# Reading a minibinder's interface with DsrE, one side chain at a time

A glutamate sits on a loop of the sulfur reduction protein DsrE from Verrucomicrobiota, with the last helix of a 90-residue minibinder lying against it. Around that loop, the target's strands and helices offer a mix of hydrophobic surface, backbone groups and charged side chains. Every structure here is a model, and every effect on binding is a prediction calculated from those models, with nothing measured.

The target sequence, which may be one domain of the protein: MEQEQVPKARKLGILISVAPTHASFHHGLQLAAAALTAKDEVYLYCLDDAVAGVEDQRVQTLRGHGLRLFACAYACQRRKIVPGENALYGGLTLLNDVMSATDRFVSFN

The starting binder: QSLLDKTFDKVEEKKKEAKSLEDAKDFLNFVKKEYKKFEMPDYFFEIIDKLIELVEKDKEKFKIFLKELKKTPKTEIGPFIFKMYKKLNN

Co-folded model of the target and the binder:
């Protein structure tokens, strides 16, 4: 079996664009949790209403387990959410970099 | 190698060079320059300028800054800037 041909580290990107109260937000976090358990490097970008979820306890718990958390600064500005210490905030350029950095990219809208 | 990973690697190398007050200021200015491409909120860059002032004025704050910087993974430097300002600007 050619075990050496399988990537040793997998990088999963997840985009969530819905508020923390939506089922899709929860489903995105379930995928993140499963991927972290599988030892993947997991990148989560919160866009639009999902920026309200940066401080969500479920999200910060996953961040404590290695989740790399990103959030849209513009979406925060529009929603009067002040960026802080719990994510790397940036724009769509940062989202593009996350997409380029990952082996798989999945969105929850 | 992605642009994100390259940025993190550059920041890590600059972090490793930080030993003196001048190195810490160079590090903060380097982060300010490198993170412009991410479209960070303007407040982020204002915080960096304020951190430079804080570490210049107070030797104990400089020591705290350097100690915490050395403990901070390359992927967490952005959040670290906010955290350190909150800690030192009291």
């Amino acid at each position: 079996m050619e075990q050496e041909q399988v990537p040793k580290a997998r990088k999963l990107g997840i985009l969530i664009s819905v508020a923390p109260t939506h089922a899709s937000f929860h489903h995105g976090l379930q995928l993140a949790a499963a991927a972290l358990t599988a030892k993947d490097e997991v990148y989560l970008y919160c866009l639009d209403d999902a920026v309200a979820g940066v401080e969500d306890q479920r999200v910060q718990t996953l961040r404590g387990h290695g989740l790399r958390l990103f959030a849209c600064a513009y979406a925060c500005q529009r929603r009067k959410i002040v960026p802080g210490e719990n994510a790397l905030y940036g724009g769509l350029t940062l989202l593009n970099d996350v997409m380029s950095a990952t082996d798989r990219f999945v969105s929850f809208n | 190698q992605s642009l994100l990973d390259k940025t993190f690697d550059k920041v890590e190398e600059k972090k490793k060079e930080a030993k003196s007050l001048e190195d810490a200021k160079d590090f903060l200015n380097f982060v300010k320059k490198e993170y412009k491409k991410f479209e960070m909120p303007d407040y982020f860059f204002e915080i960096i300028d304020k951190l430079i002032e804080l570490v210049e004025k107070d030797k104990e704050k400089f020591k705290i800054f350097l100690k915490e910087l050395k403990k901070t993974p390359k992927t967490e430097i952005g959040p670290f800037i906010f955290k350190m300002y909150k800690k030192l600007n009291n």

That glutamate is the target's E85. In the starting model, the binder's first helix lies near the target's K11, F70 and A101, while binder residues 38 to 41 run along target residues 88 to 94. Each variant makes one mutation in the parent sequence, meaning the best design so far, and is compared with it.

## The binder's last helix and the loop before it

Q: What does T75S do in the loop leading into the binder's last helix?

A: Predicted binding is about the same, and the parent sequence stays. Threonine rests against the target's R68, while serine, a methyl group smaller, makes no lasting contact. The binder's L4 also loses touch with target A101. Neither contact seems to count for much.

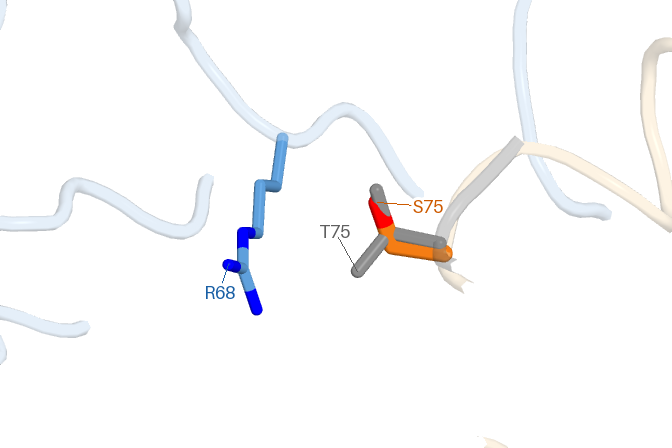
T75S near target R68, with the old side chain gray, the new one orange and target residues blue. Throughout, dashed lines are the polar contacts of just the one model drawn; the text goes by what most predictions agree on, which may be fewer bonds.

Q: How does P79I fare in that helix?

A: It is strongly disfavored by the calculation and is dropped. Proline lies against the target's E85, but with isoleucine the model cannot place the binder reliably. Proline's compact ring restricts the backbone, so the mutation may disturb both the local shape and the fit.

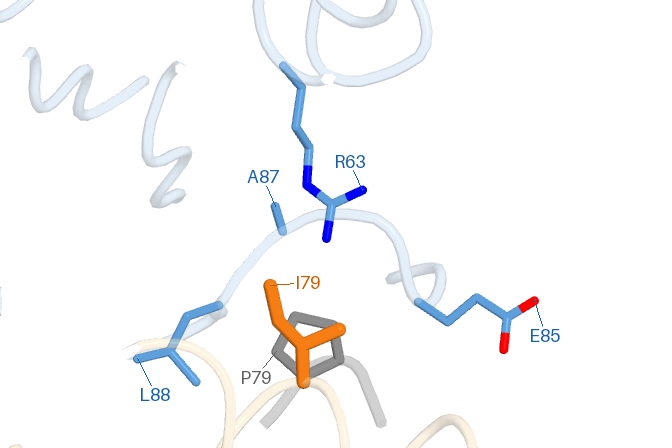
P79I with target R63, E85, A87 and L88.

Q: What about F82M, a turn further along?

A: The modelled interaction gets weaker, so phenylalanine stays. Its ring covers the target's P83, G84 and E85, whereas methionine reaches only E85. The binder's Y43 picks up target P83, but binder F8, E39 and P41 lose contacts with L88, G91 and P83, respectively. A flat ring probably covers this loop better than a narrow, flexible chain.

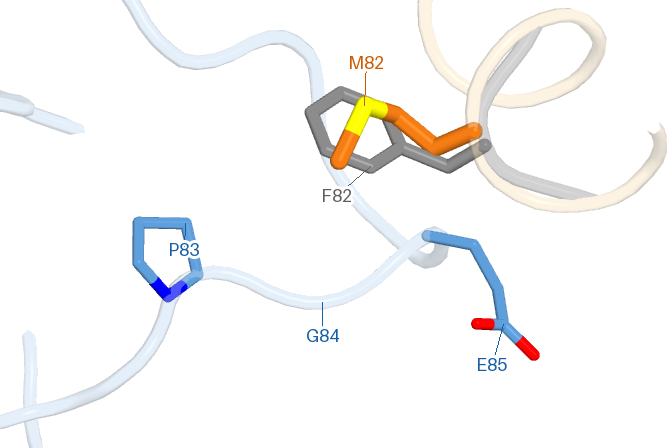
F82M beside target P83, G84 and E85.

## The binder's N-terminus

Q: What happens with L3S, near the start of the first helix?

A: It is predicted to stabilize the complex and joins the parent sequence. Leucine and serine both only graze the target's D97, so the contacts do not explain the gain. A small polar residue may simply suit this spot near an acid and the end of a helix.

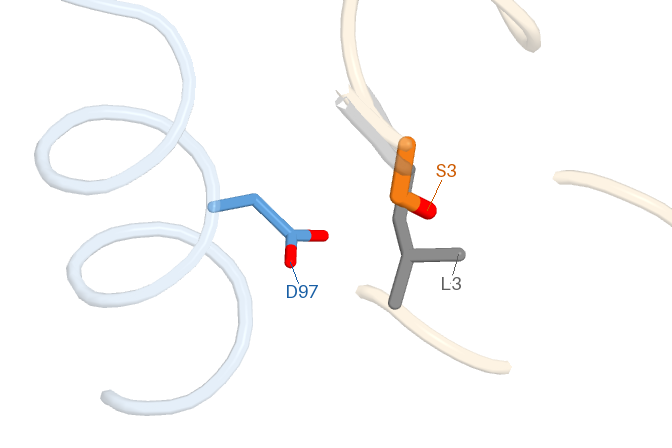
L3S beside target D97.

## The binder's two contact loops

Q: How does the calculation treat E39N, in the loop after the second helix?

A: Predicted binding is weaker, and the mutation is set aside. Glutamate lies against the target's G91 and T93, hydrogen bonding to the backbone of L92 and T93 and to the T93 side chain. Asparagine just brushes A73, G90, G91 and T93. Being shorter and neutral, it probably cannot replace a carboxylate that accepts hydrogen bonds from several directions.

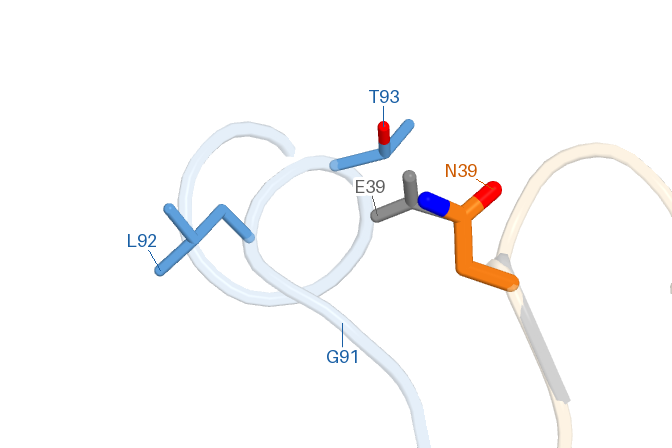
E39N with target G91, L92 and T93.

Q: What follows from reversing a charge in the other loop with E76R?

A: The modelled interaction gets much weaker, and the parent sequence is unchanged. Glutamate forms a salt bridge with the target's R63. Arginine would bring like charges together, a plausible reason why the model finds no dependable binding arrangement.

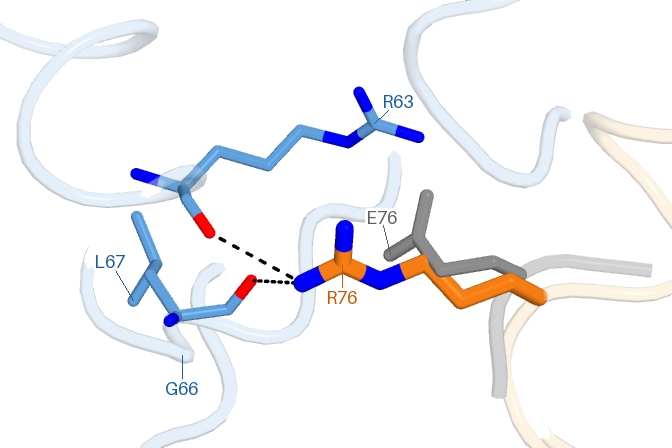
E76R with target R63, G66 and L67.

Q: And M40I, which exchanges one hydrophobic loop residue for another?

A: This variant is predicted to destabilize the complex greatly and is discarded. Methionine nestles against the target's L88 and Y89, while isoleucine only skims them and G90. The binder's F8, P41 and F82 also lose their contacts with target L88, P83 and G84, respectively. Isoleucine branches close to the backbone and may be unable to follow methionine's path to the strand.

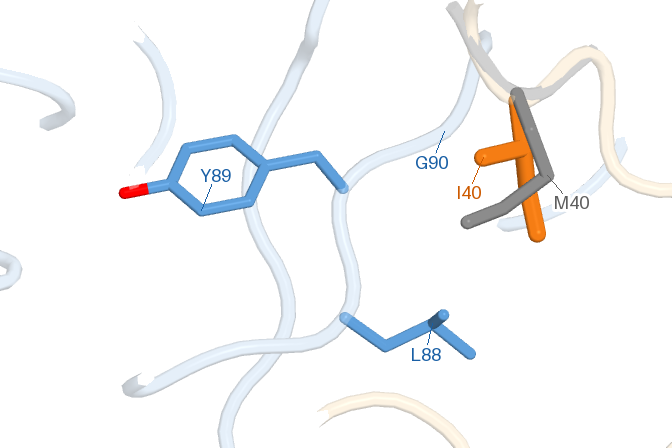
M40I with target L88, Y89 and G90.

Q: What does a hydrophobic residue do at position 76, in E76I?

A: The calculation strongly disfavors it, and glutamate is kept. The salt bridge to target R63 is no longer possible, and the binder has no reliable placement. Since a neutral residue fares badly too, repulsion alone cannot explain this position. Losing the acidic partner for R63 is the likelier common cause.

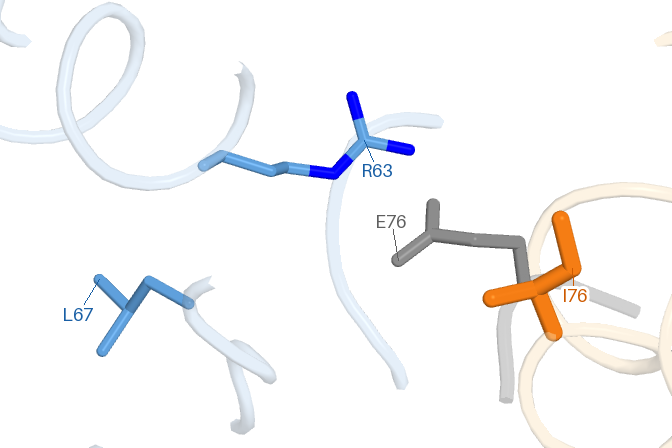
E76I near target R63 and L67.

## The face of the first helix

Q: What is the effect of removing a charge with D5N?

A: Predicted binding hardly changes, and the parent sequence keeps aspartate. The salt bridge to the target's K11 gives way to a hydrogen bond with the target's Y43. One polar contact apparently compensates for the other, so salt bridges need not all matter equally.

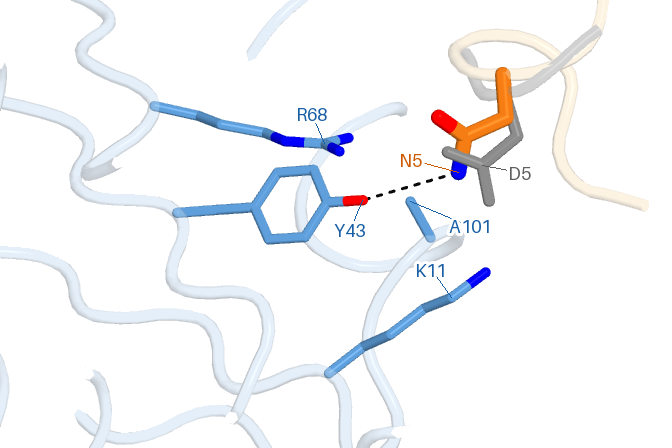
D5N with target K11, Y43, R68 and A101.

Q: How does the smaller side chain of F8V fare?

A: It is predicted to destabilize the complex and is not kept. In the current parent sequence, phenylalanine meets the target's F70 and L88, whereas valine merely grazes R68. The binder's L4 also loses target D97, V98 and A101, although binder E39 gains a backbone hydrogen bond with G91. The ring probably helps seat the whole helix on this largely hydrophobic patch.

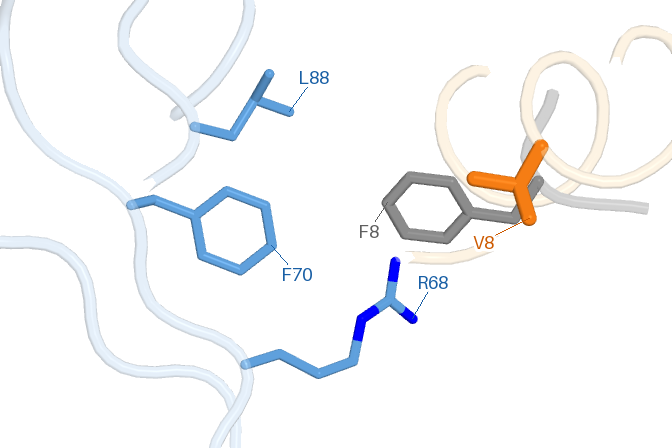
F8V with target R68, F70 and L88.

## Along the target's 83–94 segment

Q: What does a small polar residue do in the last helix, with P79S?

A: Predicted binding is far weaker, so proline remains. Here its ring touches the target's E85, A87 and L88, and with serine the model cannot settle on a trustworthy complex. Both a larger and a smaller replacement fare badly, which suggests that proline's particular shape or backbone restraint matters.

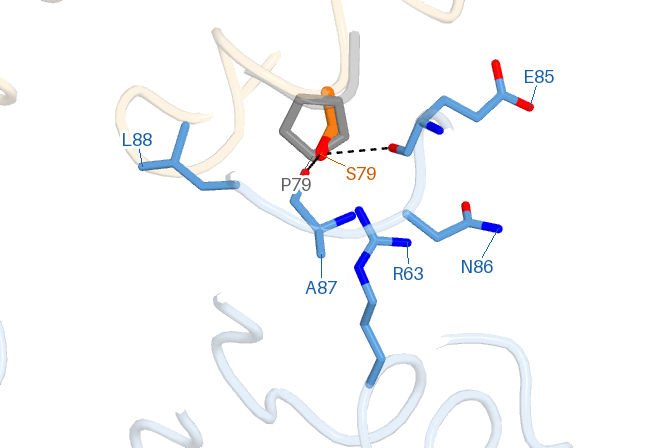
P79S with target R63, E85, N86, A87 and L88.

Q: What happens when E39F puts an aromatic ring in the loop?

A: The modelled interaction weakens sharply, and the variant is dropped. Glutamate's hydrogen bonds to target L92 and T93 disappear. Phenylalanine instead leans on A73 and G90, with its backbone bonding to that of Y89.

The binder also shifts. Its F38 gives up a backbone hydrogen bond to target G91 and contact with L94, and touches L88 instead. Binder L4 leaves target A101, while S2 reaches S100 and P79 reaches R63. As with asparagine, the new contacts seem a poor substitute for glutamate's hydrogen bonds.

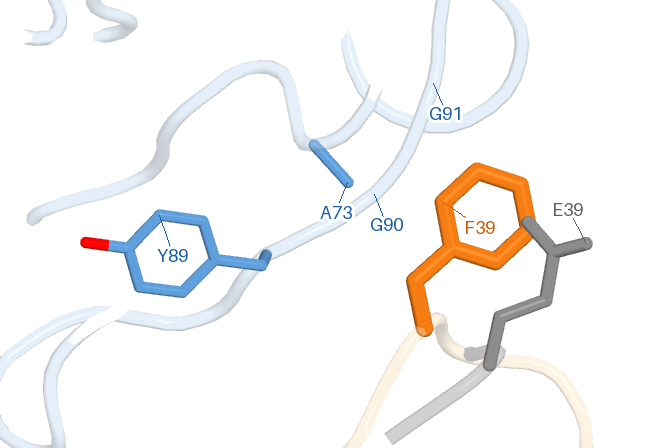
E39F with target A73, Y89, G90 and G91, the old binder overlaid on the new pose.

Q: What does Y43N do in the binder's third helix?

A: The calculation favors it, and it joins L3S in the parent sequence. The binder's tyrosine has no persistent target contact, but asparagine hydrogen bonds to the backbone of target P83. Proline has no backbone NH, so the partner is presumably its carbonyl, well suited to an amide donor. That bond plausibly explains the gain, which comes even as binder T75 loosens from target R68.

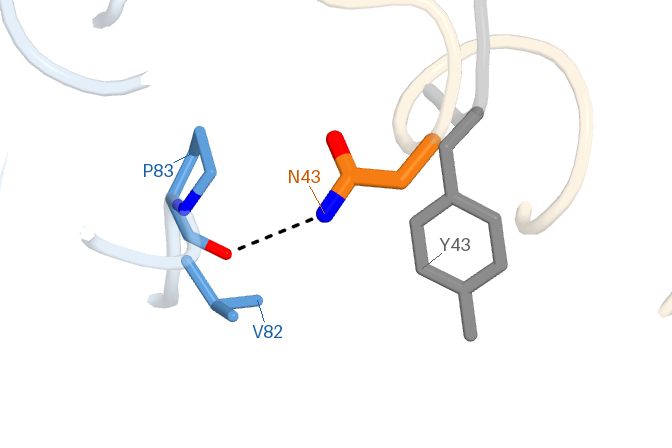
Binder Y43N beside target V82 and P83.

## The rim and center of the interface

Q: How does T75S behave now that the binder carries S3 and N43?

A: The calculation is essentially indifferent, and threonine stays. It now only brushes target R68, and serine holds no contact. A backbone hydrogen bond appears between binder K37 and target T93, with no clear benefit. Position 75 looks peripheral in both backgrounds.

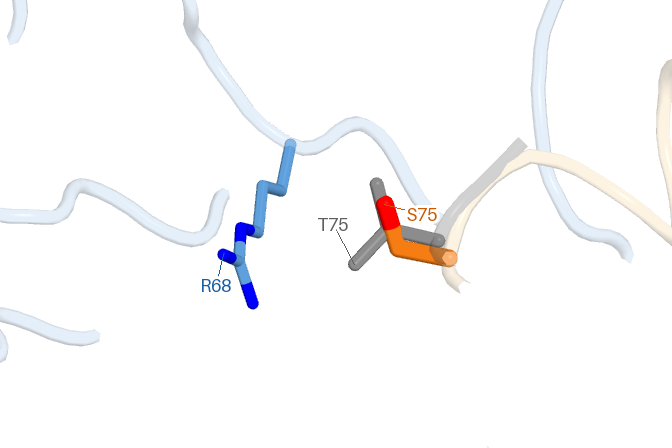
T75S near target R68.

Q: And F82M in this background?

A: It is predicted to destabilize the complex and is left out. Methionine again keeps target E85 while giving up P83 and G84. Binder N43 loses its hydrogen bond to P83 and P79 loses E85, although T75 regains target R68. The aromatic ring may therefore help hold its neighbors against the loop.

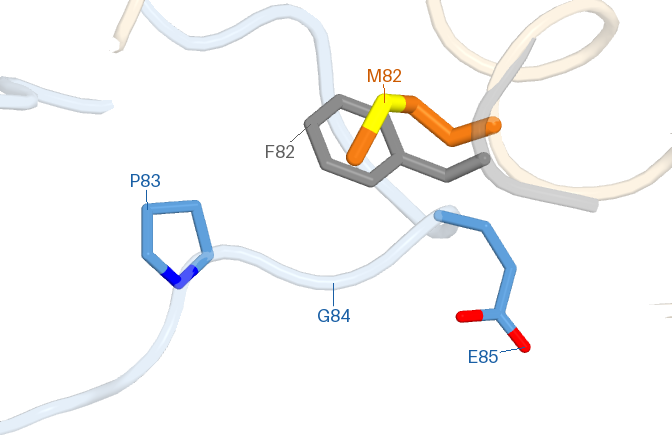
F82M with target P83, G84 and E85.

Q: What comes of K6R in the first helix?

A: The modelled interaction is about as strong as before, and lysine is retained. Neither side chain engages the target consistently, and the charge is preserved, so there is little reason to expect a difference.

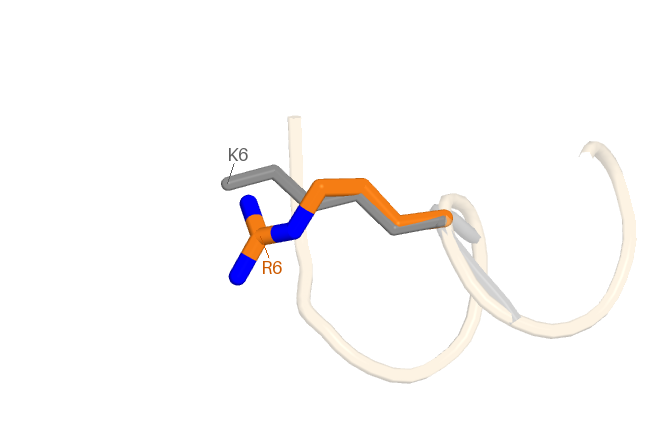
K6R, with no target residue close enough to be drawn.

Q: What does M40F do in the loop after the second helix?

A: Predicted binding is much weaker, and methionine stays. Phenylalanine still contacts target L88 and Y89, but neighboring binder E39 no longer lies snugly against T93, while T75 regains target R68. These modest changes do not fully explain so large a drop. Taken with isoleucine, the result suggests that the space suits a slender, flexible chain.

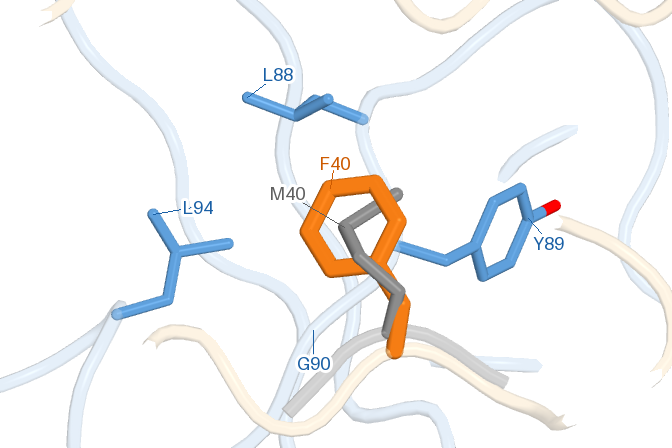
M40F with target L88, Y89, G90 and L94.

## What DsrE asks of a binder

The best design carries L3S and Y43N. Its predicted binding is far stronger than that of the starting binder, and its interface is modelled with confidence.

Its sequence: QSSLDKTFDKVEEKKKEAKSLEDAKDFLNFVKKEYKKFEMPDNFFEIIDKLIELVEKDKEKFKIFLKELKKTPKTEIGPFIFKMYKKLNN

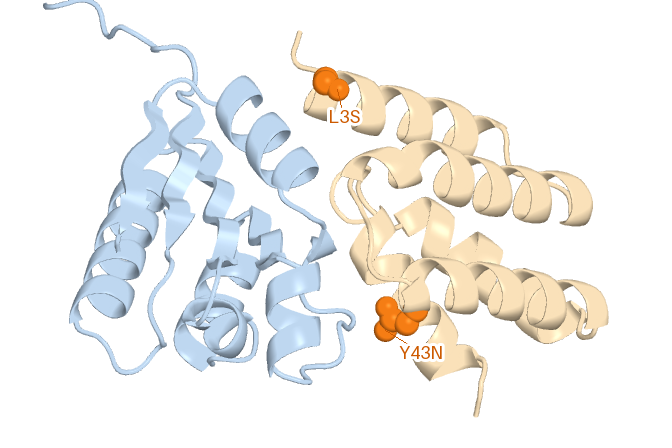
The final complex, with the target pale blue, the binder pale orange and the side chains that differ from the start as orange spheres.

The predictions favor a close fit along target residues 83 to 94. On the binder, that means glutamate at 39 to hydrogen bond with L92 and T93, flexible methionine at 40 against L88 and Y89, and proline at 79 beside E85, A87 and L88. An aromatic ring at 82 covers P83 to E85, and asparagine at 43 reaches the P83 backbone.

Beyond that segment, they favor an acid at binder position 76 opposite target R63, and phenylalanine at 8 on the patch around L88. Serine is preferred to leucine at 3, for reasons the contacts leave open. Positions 5, 6 and 75 tolerate the conservative mutations tried.

The calculations argue against removing the acids at 39 and 76, replacing the proline at 79, shrinking the aromatic residues at 8 and 82, or putting a branched or aromatic side chain at 40, even when it preserves hydrophobic character.